Researcher: This site puts a greasy patch of valine, methionine and leucine beside several arginines and a few aspartates. One binder surface has to bury the first and answer the charges of the second. What are we working with?

Modeller: The target is a 4'-phosphopantetheinyl transferase family protein from Actinomyces, possibly just one domain of it. Everything said here about binding comes from computed structure predictions, not from measurement.

Researcher: Here are the sequences. The binder is an antibody Fv, numbered sequentially along each chain. HC or LC marks its residues; residues without a prefix are the target's.
Target: MSALGIDAEPDRALSADVARALVMPADRLPDDAHALVALLCAKEAAAKAFVSMGAPTRDFRLSTVRFFDKDGFMVLGRDGHPAMNGKWRRSDGLVLAVVAVTCCDRPRF
Starting binder, HC then LC: VH: EVQLVESGGGLVQPGGSLRLSCAASGYTYTYQTMNWVRQAPGKGLEWMGWIFIFTGETIYADSVKGRFTFSLDTSKSTAYLQMNSLRAEDTAVYYCARPSSYNYFQYWGQGTLVTVSS VL: DIQMTQSPSSLSASVGDRVTITCKASQNVYKILAWYQQKPGKAPKALIYSASRLQSGVPYRFSGSGSGTDFTLTISSLQPEDFATYYCQQGLEDPYTFGQGTKVEIK

Computed backbone of the complex, before any changes:
């Protein structure tokens, strides 16, 4: 099963109230001022990918996101939902995130 | 540069209590956990739990749950480890460690030794 | 809980040797694996993160590979300062477990 999720958000500071609703202790964010927007984009993109798979909608804040390298992230699998791989970047005043679900992207024979 | 400095270790009798501090300086990232890791003499590393700096939520390893408490004084950039009902097997060097934006403990304190002996 | 098993538990090697240490996770940890070096009396120091990424300031003779459950730390040409104990650690979920350690002795 393959699915794609995309999100774009204005590249600006988010309030403490938004951060409280968004950030979970197991999340790992990029170390910069855009970390919260990147996390929001990643979680929104994951939610859209779940919808496109026909999966039940869940509170996107419950997704655990782990950022890697400068532009990569993973959304951890949970409750039977597969893990997703993603990319993010900043462009033209926006933060963009894309996730993909593929059954064969992780450890192969 | 981020620095972590533990303090408060020492000699204590079984059943006693001790409070360790982990002072952070330099650039500190609030959306991360502060982790406590201990190492008994001649043994490996044991993760003990974390406190989420942003909210104060805590998770404890089963070996210390109920006896140890993590807390924060965010105004001083300091995390605390309160140890109660200490046992001989709690003798160890205690480290605080913080993840980077990647999934590993990039920052470690120098460690503080706790000796529990009768 | 995810169990992390290192092998060997210790080894002796000569300066210039290629050294390989393995780490096996009891379940898939993707690439969320780190390697640490610890010298006596010192805190652990991160060498490798995300299975294969070299931490800043770490000599290029250190490398990591693997994903999923099987991981390897390699020292391509052992130096006298590499005498230490090495630990792998999964960073996927708490408890963030470490391997038992591998003590590397020179000679």
């Amino acid at each position: 099963m393959s699915a794609l999720g995309i999100d774009a958000e204005p590249d600006r500071a988010l309030s403490a109230d938004v951060a409280r609703a968004l950030v979970m202790p197991a999340d790992r964010l990029p170390d910069d001022a855009h970390a919260l927007v990147a996390l929001l984009c990643a979680k929104e993109a994951a939610a859209k990918a779940f919808v496109s798979m026909g999966a039940p909608t869940r509170d996107f804040r419950l997704s655990t996101v782990r950022f890697f390298d400068k532009d990569g992230f993973m959304v951890l699998g949970r409750d039977g939902h597969p893990a997703m791989n993603g990319k993010w970047r900043r462009s033209d005043g926006l933060v963009l995130a894309v996730v993909a679900v593929t059954c064969c992207d992780r450890p192969r024979f | 540069e981020v620095q972590l400095v533990e303090s408060g270790g020492g000699l204590v009798q079984p059943g006693g209590s001790l409070r360790l501090s982990c002072a952070a300086s330099g650039y500190t990232y609030t959306y991360q956990t502060m982790n406590w890791v201990r190492q008994a003499p001649g043994k490996g590393l044991e993760w003990m739990g974390w406190i989420f700096i942003f909210t104060g939520e805590t998770i404890y390893a089963d070996s210390v749950k109920g006896r140890f408490t993590f807390s924060l004084d965010t105004s001083k950039s300091t995390a605390y480890l309160q140890m109660n009902s200490l046992r001989a097997e709690d003798t160890a060097v205690y480290y605080c460690a913080r993840p980077s934006s990647y999934n590993y403990f990039q920052y470690w304190g120098q460690g503080t030794l706790v000796t529990v002996s009768s | 809980d995810i169990q992390m098993t290192q092998s060997p538990s210790s080894l002796s090697a000569s300066v210039g040797d290629r050294v390989t240490i393995t780490c096996k996770a009891s379940q898939n940890v993707y690439k969320i694996l780190a390697w640490y070096q610890q010298k006596p009396g010192k805190a652990p120091k991160a060498l490798i993160y995300s299975a294969s990424r070299l931490q800043s300031g770490v000599p290029y003779r250190f490398s990591g590979s693997g994903s999923g459950t099987d991981f390897t730390l390699t020292i391509s040409s052992l130096q006298p300062e590499d005498f230490a104990t090495y630990y792998c650690q999964q960073g996927l979920e708490d408890p963030y477990t470490f391997g038992q350690g591998t003590k590397v002795e020179i000679k």

Researcher: Trial 1 is HC T30I + HC F54L. HC Thr30 has no lasting contact, while HC Phe54 packs against Ala19 and Arg20. Where does the variant stand relative to the template, the starting design?

Modeller: Ahead of it, by prediction, so both changes are carried forward. HC Leu54 gives up Ala19 but stays against Arg20, and its backbone now hydrogen-bonds to that arginine. HC Ile30 still touches nothing. The smaller side chain may settle better beside Arg20, but the two changes aren't separated.

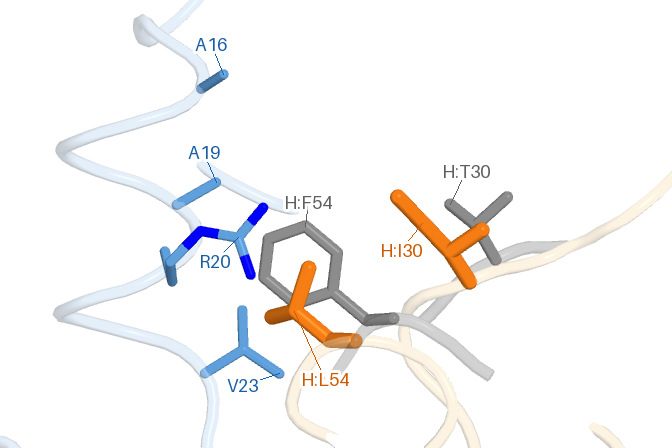
HC F54L + HC T30I near target Ala16, Ala19, Arg20 and Val23, with the old side chain gray, the new one orange and the target blue. Each close-up shows one of several predicted models, with close polar atoms joined by dashes; the text counts only contacts that most of the models share.

Researcher: Trial 2 is HC N103D + LC K31M. HC Asn103 packs against Arg28 and Arg66 and hydrogen-bonds to Arg66; LC Lys31 makes no stable contact. Is binding enhanced?

Modeller: Yes, the model expects it to be, and the template takes both changes. HC Asp103 forms a salt bridge with Arg66, a natural match of charges and the likeliest reason. LC Met31 remains without contact. Nearby, HC Tyr102 gains Phe67, while LC Tyr96 loses its hydrogen bond to Arg28.

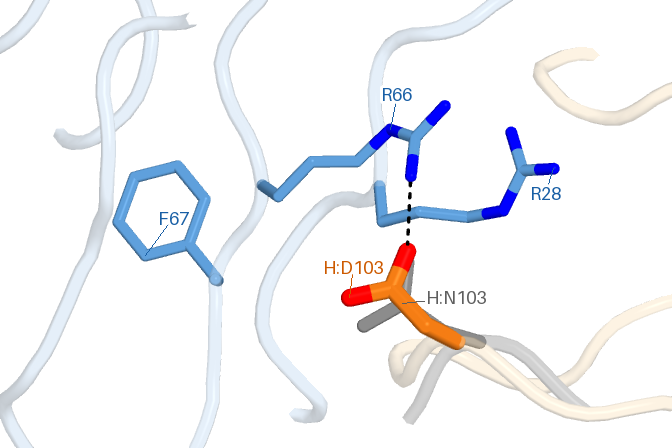
HC N103D beside target Arg28, Arg66 and Phe67.

Researcher: Trial 3 is HC Y29F + HC P99S + HC Y104R + LC L92E. HC Tyr29 packs against Leu29, HC Pro99 against Arg28 and LC Leu92 against Leu76, with a backbone hydrogen bond to Arg66. HC Tyr104 touches nothing. What does this do to affinity?

Modeller: It raises the predicted affinity, and all four changes join the template. LC Glu92 trades its old contacts for a salt bridge with Arg78, where opposite charges plausibly help. HC Phe29 keeps Leu29, HC Ser99 only grazes Arg28, and HC Arg104 touches nothing. HC Tyr102 also gains Pro30 and Asp31, with a hydrogen bond to the Asp31 backbone. No single change can claim the credit.

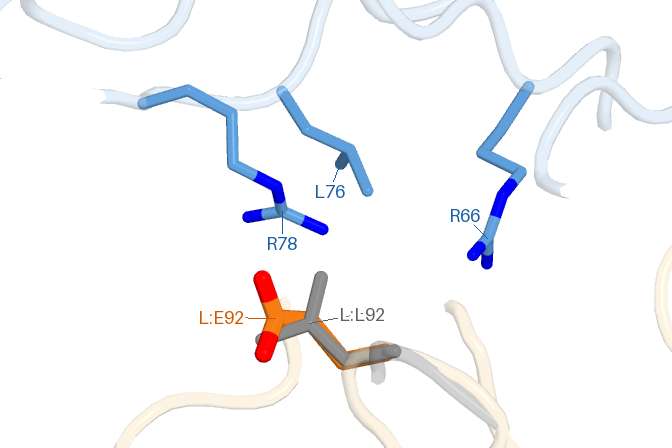
LC L92E beside target Arg66, Leu76 and Arg78.

Researcher: Trial 4 is HC F29W + HC T33L + HC Y102L + HC D103K. HC Phe29 packs against Leu29, and HC Thr33 just reaches Pro25. HC Tyr102 lies against Pro30, Asp31, Phe67, Phe68 and Asp69, and its side chain hydrogen-bonds to the backbones of Asp31 and Asp69. HC Asp103 has salt bridges with Arg28 and Arg66. How would binding shift?

Modeller: It would probably weaken, by a large margin, so the template stays. The variant has no reliable predicted placement, which leaves its contacts unknown. HC Lys103 would set a positive charge against two arginines, a likely problem, though four changes came together.

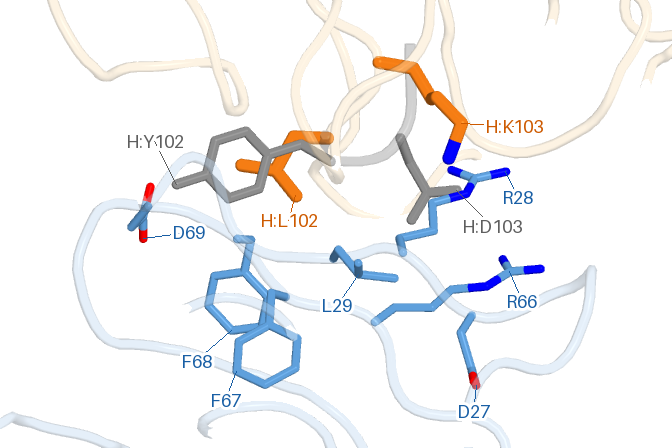
HC Y102L + HC D103K near target Asp27, Arg28, Leu29, Arg66, Phe67, Phe68 and Asp69.

Researcher: Trial 5 is LC E93S + LC Y96L. LC Glu93 has no lasting contact, and LC Tyr96 only brushes Arg28 and Arg66. Would binding suffer?

Modeller: Yes, severely, according to the prediction; the template is kept. Neither new residue holds the target. Elsewhere HC Tyr31 swaps Ala19 for Leu29, HC Ser101 loses Asp31 and HC Tyr102 loses Pro30. Those losses fit the direction, but the contacts don't explain so large a drop.

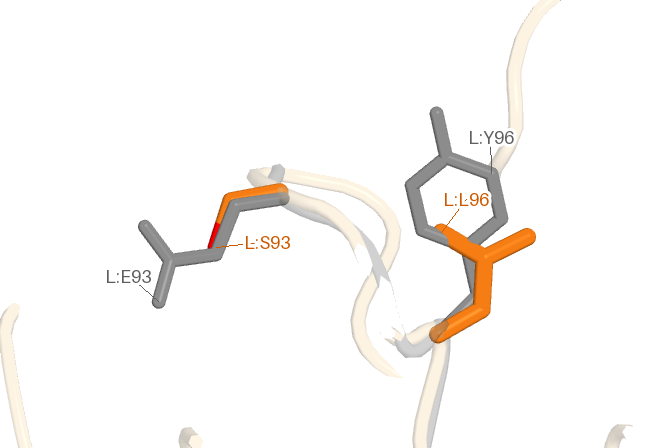
LC Y96L + LC E93S, with no target residue close enough to be drawn.

Researcher: Trial 6 is HC F52W + HC L54Y. HC Phe52 packs against Val23, Met24 and Pro25, and HC Leu54 against Arg20. Where does this variant stand?

Modeller: Far behind the template in predicted binding, so neither change is kept. The model can't place it dependably. Both new side chains are larger, and crowding is one possible cause.

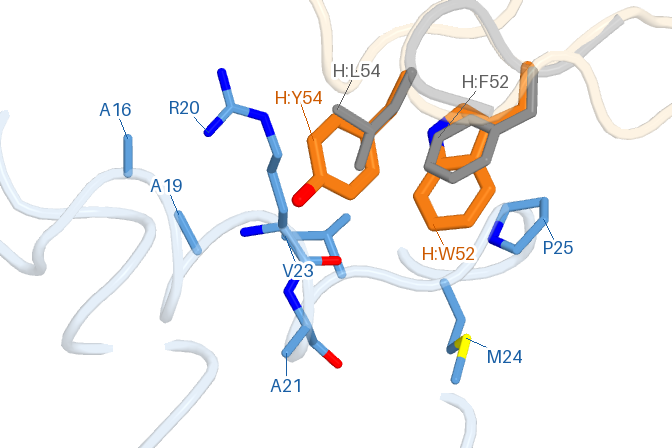
HC F52W + HC L54Y laid onto the earlier pose, near target Ala16, Ala19, Arg20, Ala21, Val23, Met24 and Pro25.

Researcher: Trial 7 is HC Y31F + HC Y102I. HC Tyr31 packs against Ala19, Val23 and Leu36; HC Tyr102 has the contacts described in trial 4. Is binding enhanced?

Modeller: No, it is predicted to be much diminished, and the template stands. There is no trustworthy pose to read. Isoleucine has neither the ring nor the hydroxyl of HC Tyr102, a probable loss, but HC Y31F may contribute.

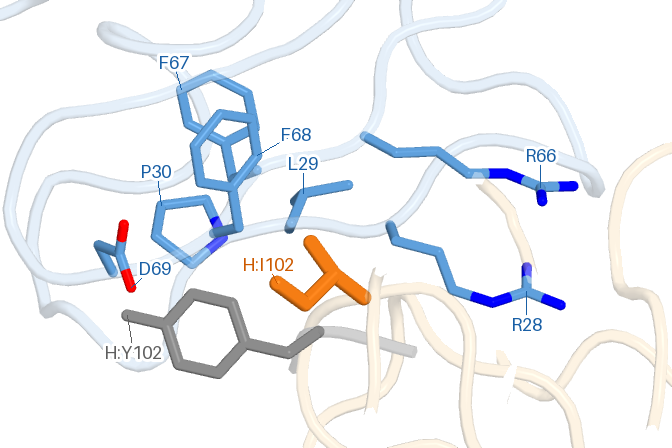
HC Y102I near target Arg28, Leu29, Pro30, Arg66, Phe67, Phe68 and Asp69.

Researcher: Trial 8 is HC F52V + HC L54E + HC S101N + LC M31D. HC Phe52 and HC Leu54 sit as in trial 6, HC Ser101 packs against Pro30 and Asp31, and LC Met31 now rests on Phe68. What happens to affinity?

Modeller: The prediction lowers it sharply, so the template is unchanged. The new contacts can't be read with any confidence. Valine would cover less of the greasy patch than HC Phe52 does, which may matter, but the blame can't be divided.

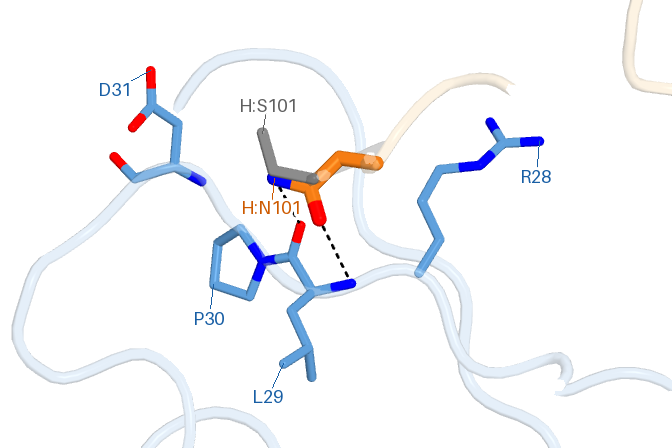
HC S101N near target Arg28, Leu29, Pro30 and Asp31.

Researcher: Trial 9 is HC F52T + HC Y102I, replacing the ring over Val23, Met24 and Pro25 and the one against Phe67 and Phe68. How would binding shift?

Modeller: It would likely weaken a great deal, and the template remains. Again the predicted pose is too uncertain to interpret. Losing two aromatic side chains at once is a reasonable explanation.

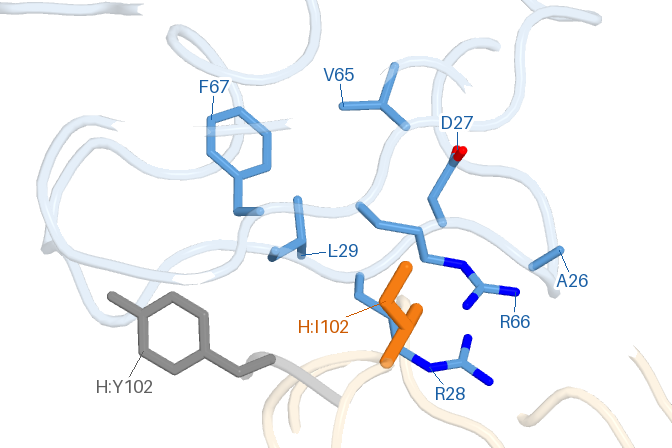
HC Y102I laid onto the earlier pose, near target Ala26, Asp27, Arg28, Leu29, Val65, Arg66 and Phe67.

Researcher: Trial 10 is HC L54W + LC I32D. HC Leu54 packs against Arg20; LC Ile32 makes only marginal contact with Arg66 and Leu76. Would binding suffer?

Modeller: Yes, heavily, the model suggests, so both changes are dropped. It offers no dependable placement. Tryptophan is much bulkier than leucine and may crowd the spot, but LC I32D could equally be responsible.

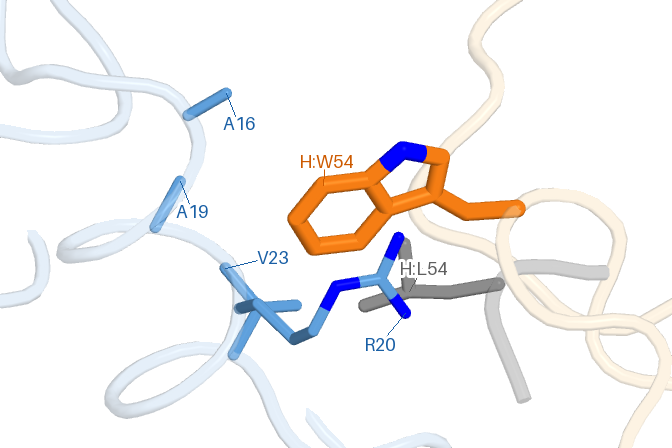
HC L54W near target Ala16, Ala19, Arg20 and Val23.

Researcher: Trial 11 is HC Y31L + HC S101H + HC Y102L + LC S50G. The heavy-chain residues have the contacts already described, and LC Ser50 packs against Phe68 and hydrogen-bonds to its backbone. Where does it stand?

Modeller: Well behind the template, by prediction, and not adopted. The new arrangement is unresolved. HC Y102L and LC S50G both remove hydroxyls that bond to the target's backbone, a likely cost within a mixed set.

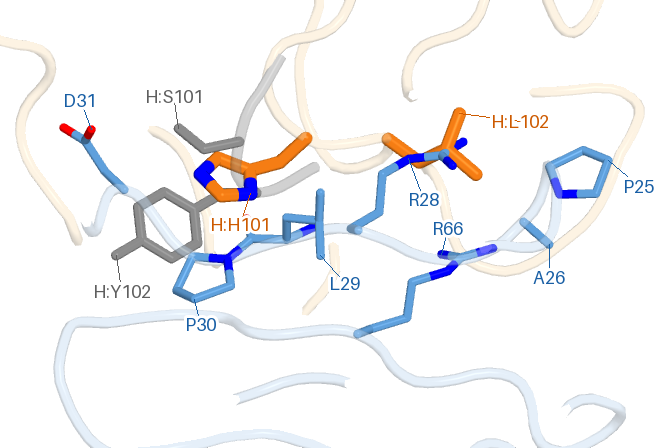
HC Y102L + HC S101H laid onto the earlier pose, near target Pro25, Ala26, Arg28, Leu29, Pro30, Asp31 and Arg66.

Researcher: Trial 12 is HC S101K + LC Y30V. HC Ser101 packs against Pro30 and Asp31, and LC Tyr30 against Met74 and Ala83. Is binding enhanced?

Modeller: No, the model has it strongly diminished, and the template holds. HC Lys101 keeps both neighbours. LC Val30 keeps Met74 but loses Ala83, as a smaller side chain might. LC Ile32 gains Met74, yet HC Tyr102 loses its packing on Asp69, HC Asp103 its packing on Arg28, and LC Ser50 its hydrogen bond. Which change drives this is unclear.

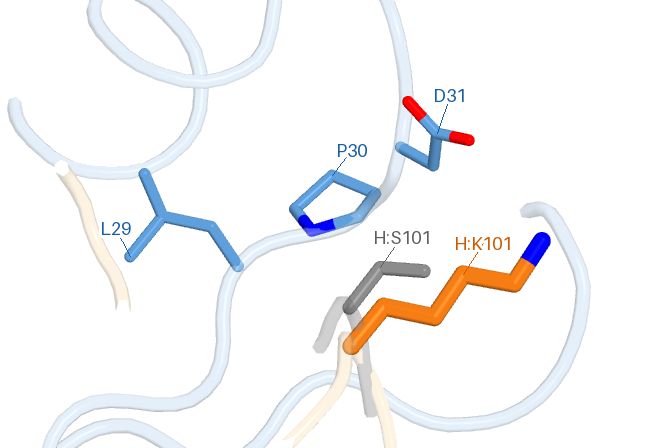
HC S101K near target Leu29, Pro30 and Asp31.

Researcher: Trial 13 is HC F52V + HC S100I + HC Y102I + LC Y49W. HC Phe52 and HC Tyr102 are as before; HC Ser100 and LC Tyr49, a framework residue, lightly touch Arg28 and Phe68 respectively. What does it do to affinity?

Modeller: It lowers the predicted affinity by a wide margin, leaving the template alone. No contacts can be assigned reliably. Two aromatic residues with broad contacts become smaller aliphatic ones, which probably hurts, but nothing isolates them.

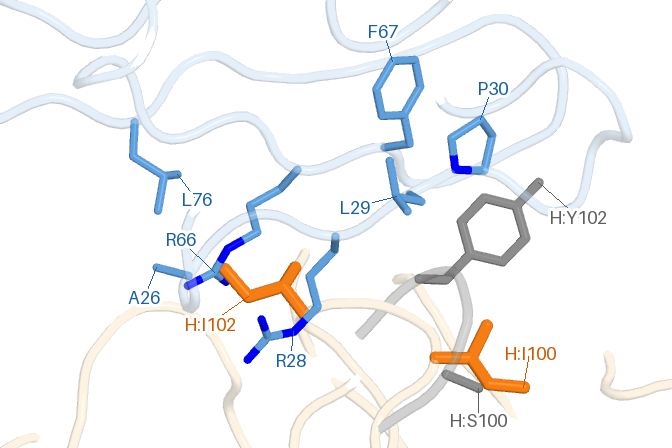
HC Y102I + HC S100I laid onto the earlier pose, near target Ala26, Arg28, Leu29, Pro30, Arg66, Phe67 and Leu76.

Researcher: Trial 14 is HC Y31K + HC Y102N. HC Tyr31 sits among Ala19, Val23 and Leu36, and HC Tyr102 is as before. How would binding shift?

Modeller: It would probably weaken markedly, so the template is retained. The pose is not reliable. A charged lysine suits those nonpolar neighbours poorly, a plausible factor alongside the lost HC Tyr102.

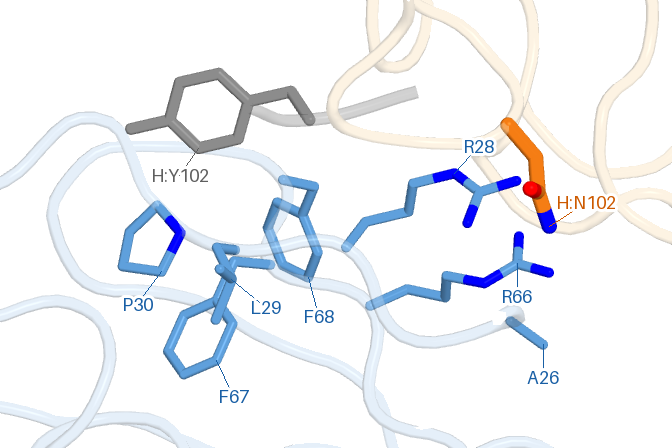
HC Y102N laid onto the earlier pose, near target Ala26, Arg28, Leu29, Pro30, Arg66, Phe67 and Phe68.

Researcher: Trial 15 is HC Y31F + HC F52L + HC Y102R + LC M31F. The three heavy-chain residues keep their familiar contacts, and LC Met31 rests on Phe68. Would binding suffer?

Modeller: Yes, badly, in the prediction, and none of the four is kept. The model settles on no clear placement. HC Arg102 has no aromatic ring to lie against Phe67 and Phe68, which may be part of it.

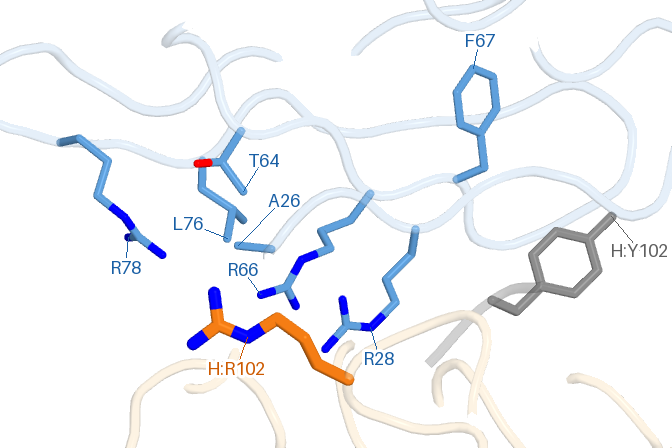
HC Y102R laid onto the earlier pose, near target Arg28, Arg66, Phe67, Leu76, Arg78, Ala26 and Thr64.

Researcher: Trial 16 is LC Y30V + LC S50A. LC Tyr30 packs against Met74 and Ala83; LC Ser50 packs against Phe68 and hydrogen-bonds to its backbone. Where does it stand?

Modeller: Far behind the template, as modelled, so the template stays. LC Ala50 has no hydroxyl and loses Phe68 altogether, while LC Val30 keeps only Met74. HC Tyr102 also loses Pro30 and Asp31, though HC Tyr31 gains Leu29. The two changes remain entangled.

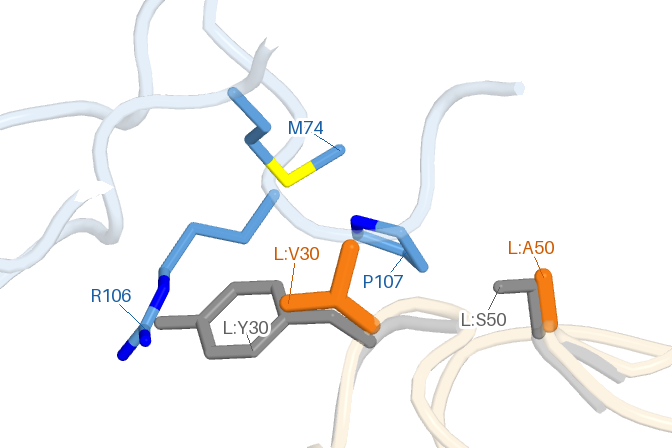
LC Y30V + LC S50A, the old binder laid onto the new pose, near target Met74, Arg106 and Pro107.

Researcher: Trial 17 is LC M31Y + LC I32T. LC Met31 rests on Phe68, and LC Ile32 brushes Arg66 and Leu76. Is binding enhanced?

Modeller: No, it is predicted to be greatly diminished, and the changes are rejected. LC Tyr31 loses Phe68, and LC Thr32 merely grazes Met74. HC Tyr31 trades Ala19 for Leu29, and HC Tyr102 loses Pro30 and its hydrogen bond to Asp31. The lost contacts fit the result without showing which change matters more.

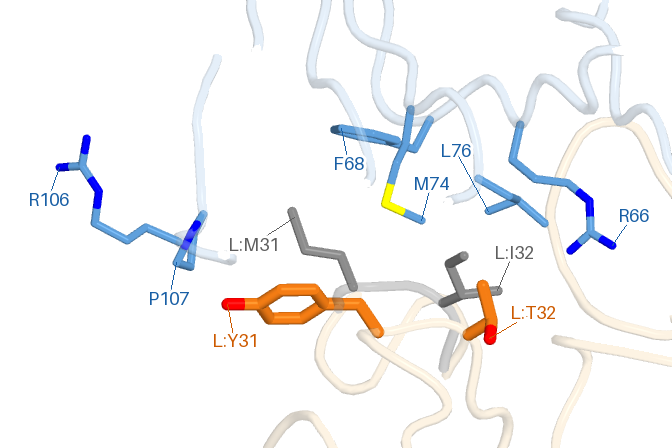
LC M31Y + LC I32T near target Arg66, Phe68, Met74, Leu76, Arg106 and Pro107.

Researcher: Which design is best overall?

Modeller: The template as it stood after trial 3, predicted to bind far better than the starting design.
Best design, HC then LC: VH: EVQLVESGGGLVQPGGSLRLSCAASGYTFIYQTMNWVRQAPGKGLEWMGWIFILTGETIYADSVKGRFTFSLDTSKSTAYLQMNSLRAEDTAVYYCARSSSYDRFQYWGQGTLVTVSS VL: DIQMTQSPSSLSASVGDRVTITCKASQNVYMILAWYQQKPGKAPKALIYSASRLQSGVPYRFSGSGSGTDFTLTISSLQPEDFATYYCQQGEEDPYTFGQGTKVEIK

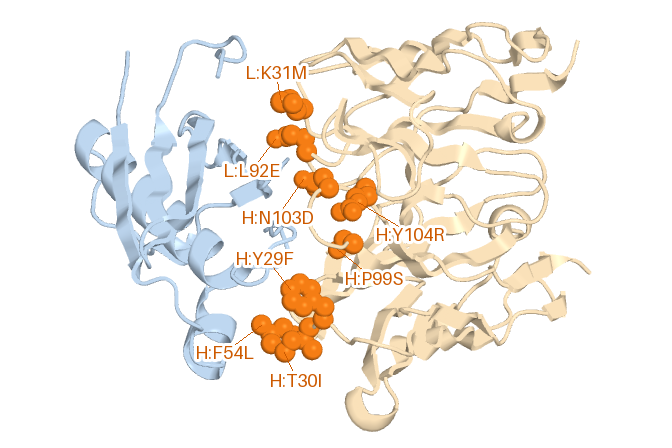
The whole final complex, with the target pale blue, the binder pale orange and the side chains that differ from the start as orange spheres.

Researcher: So what does this target want from a binder?

Modeller: The predictions favor aromatic side chains at the centre. HC Tyr102 combines a ring against Phe67 and Phe68 with hydrogen bonds to the target's backbone; every set replacing it, with leucine, isoleucine, asparagine or arginine, fares far worse. HC Phe52 covers Val23, Met24 and Pro25, and sets with larger or smaller substitutes there fail too. HC Tyr31 fills the pocket by Ala19, Val23 and Leu36.

Around them, acids should meet the arginines: HC Asp103 for Arg28 and Arg66, LC Glu92 for Arg78. LC Arg53 does the reverse with Asp69, though it is never varied. HC Leu54 looks preferable beside Arg20, and the small HC Ser101 fits by Pro30 and Asp31. On the light chain, keep LC Tyr30 on Met74 and Ala83, LC Met31 and LC Ser50 on Phe68, and LC Tyr96 despite its faint contacts.

Avoid a lysine facing the arginines, and avoid trading away the central rings. Hold all this with some doubt: every trial joins several changes, so no position is tested alone.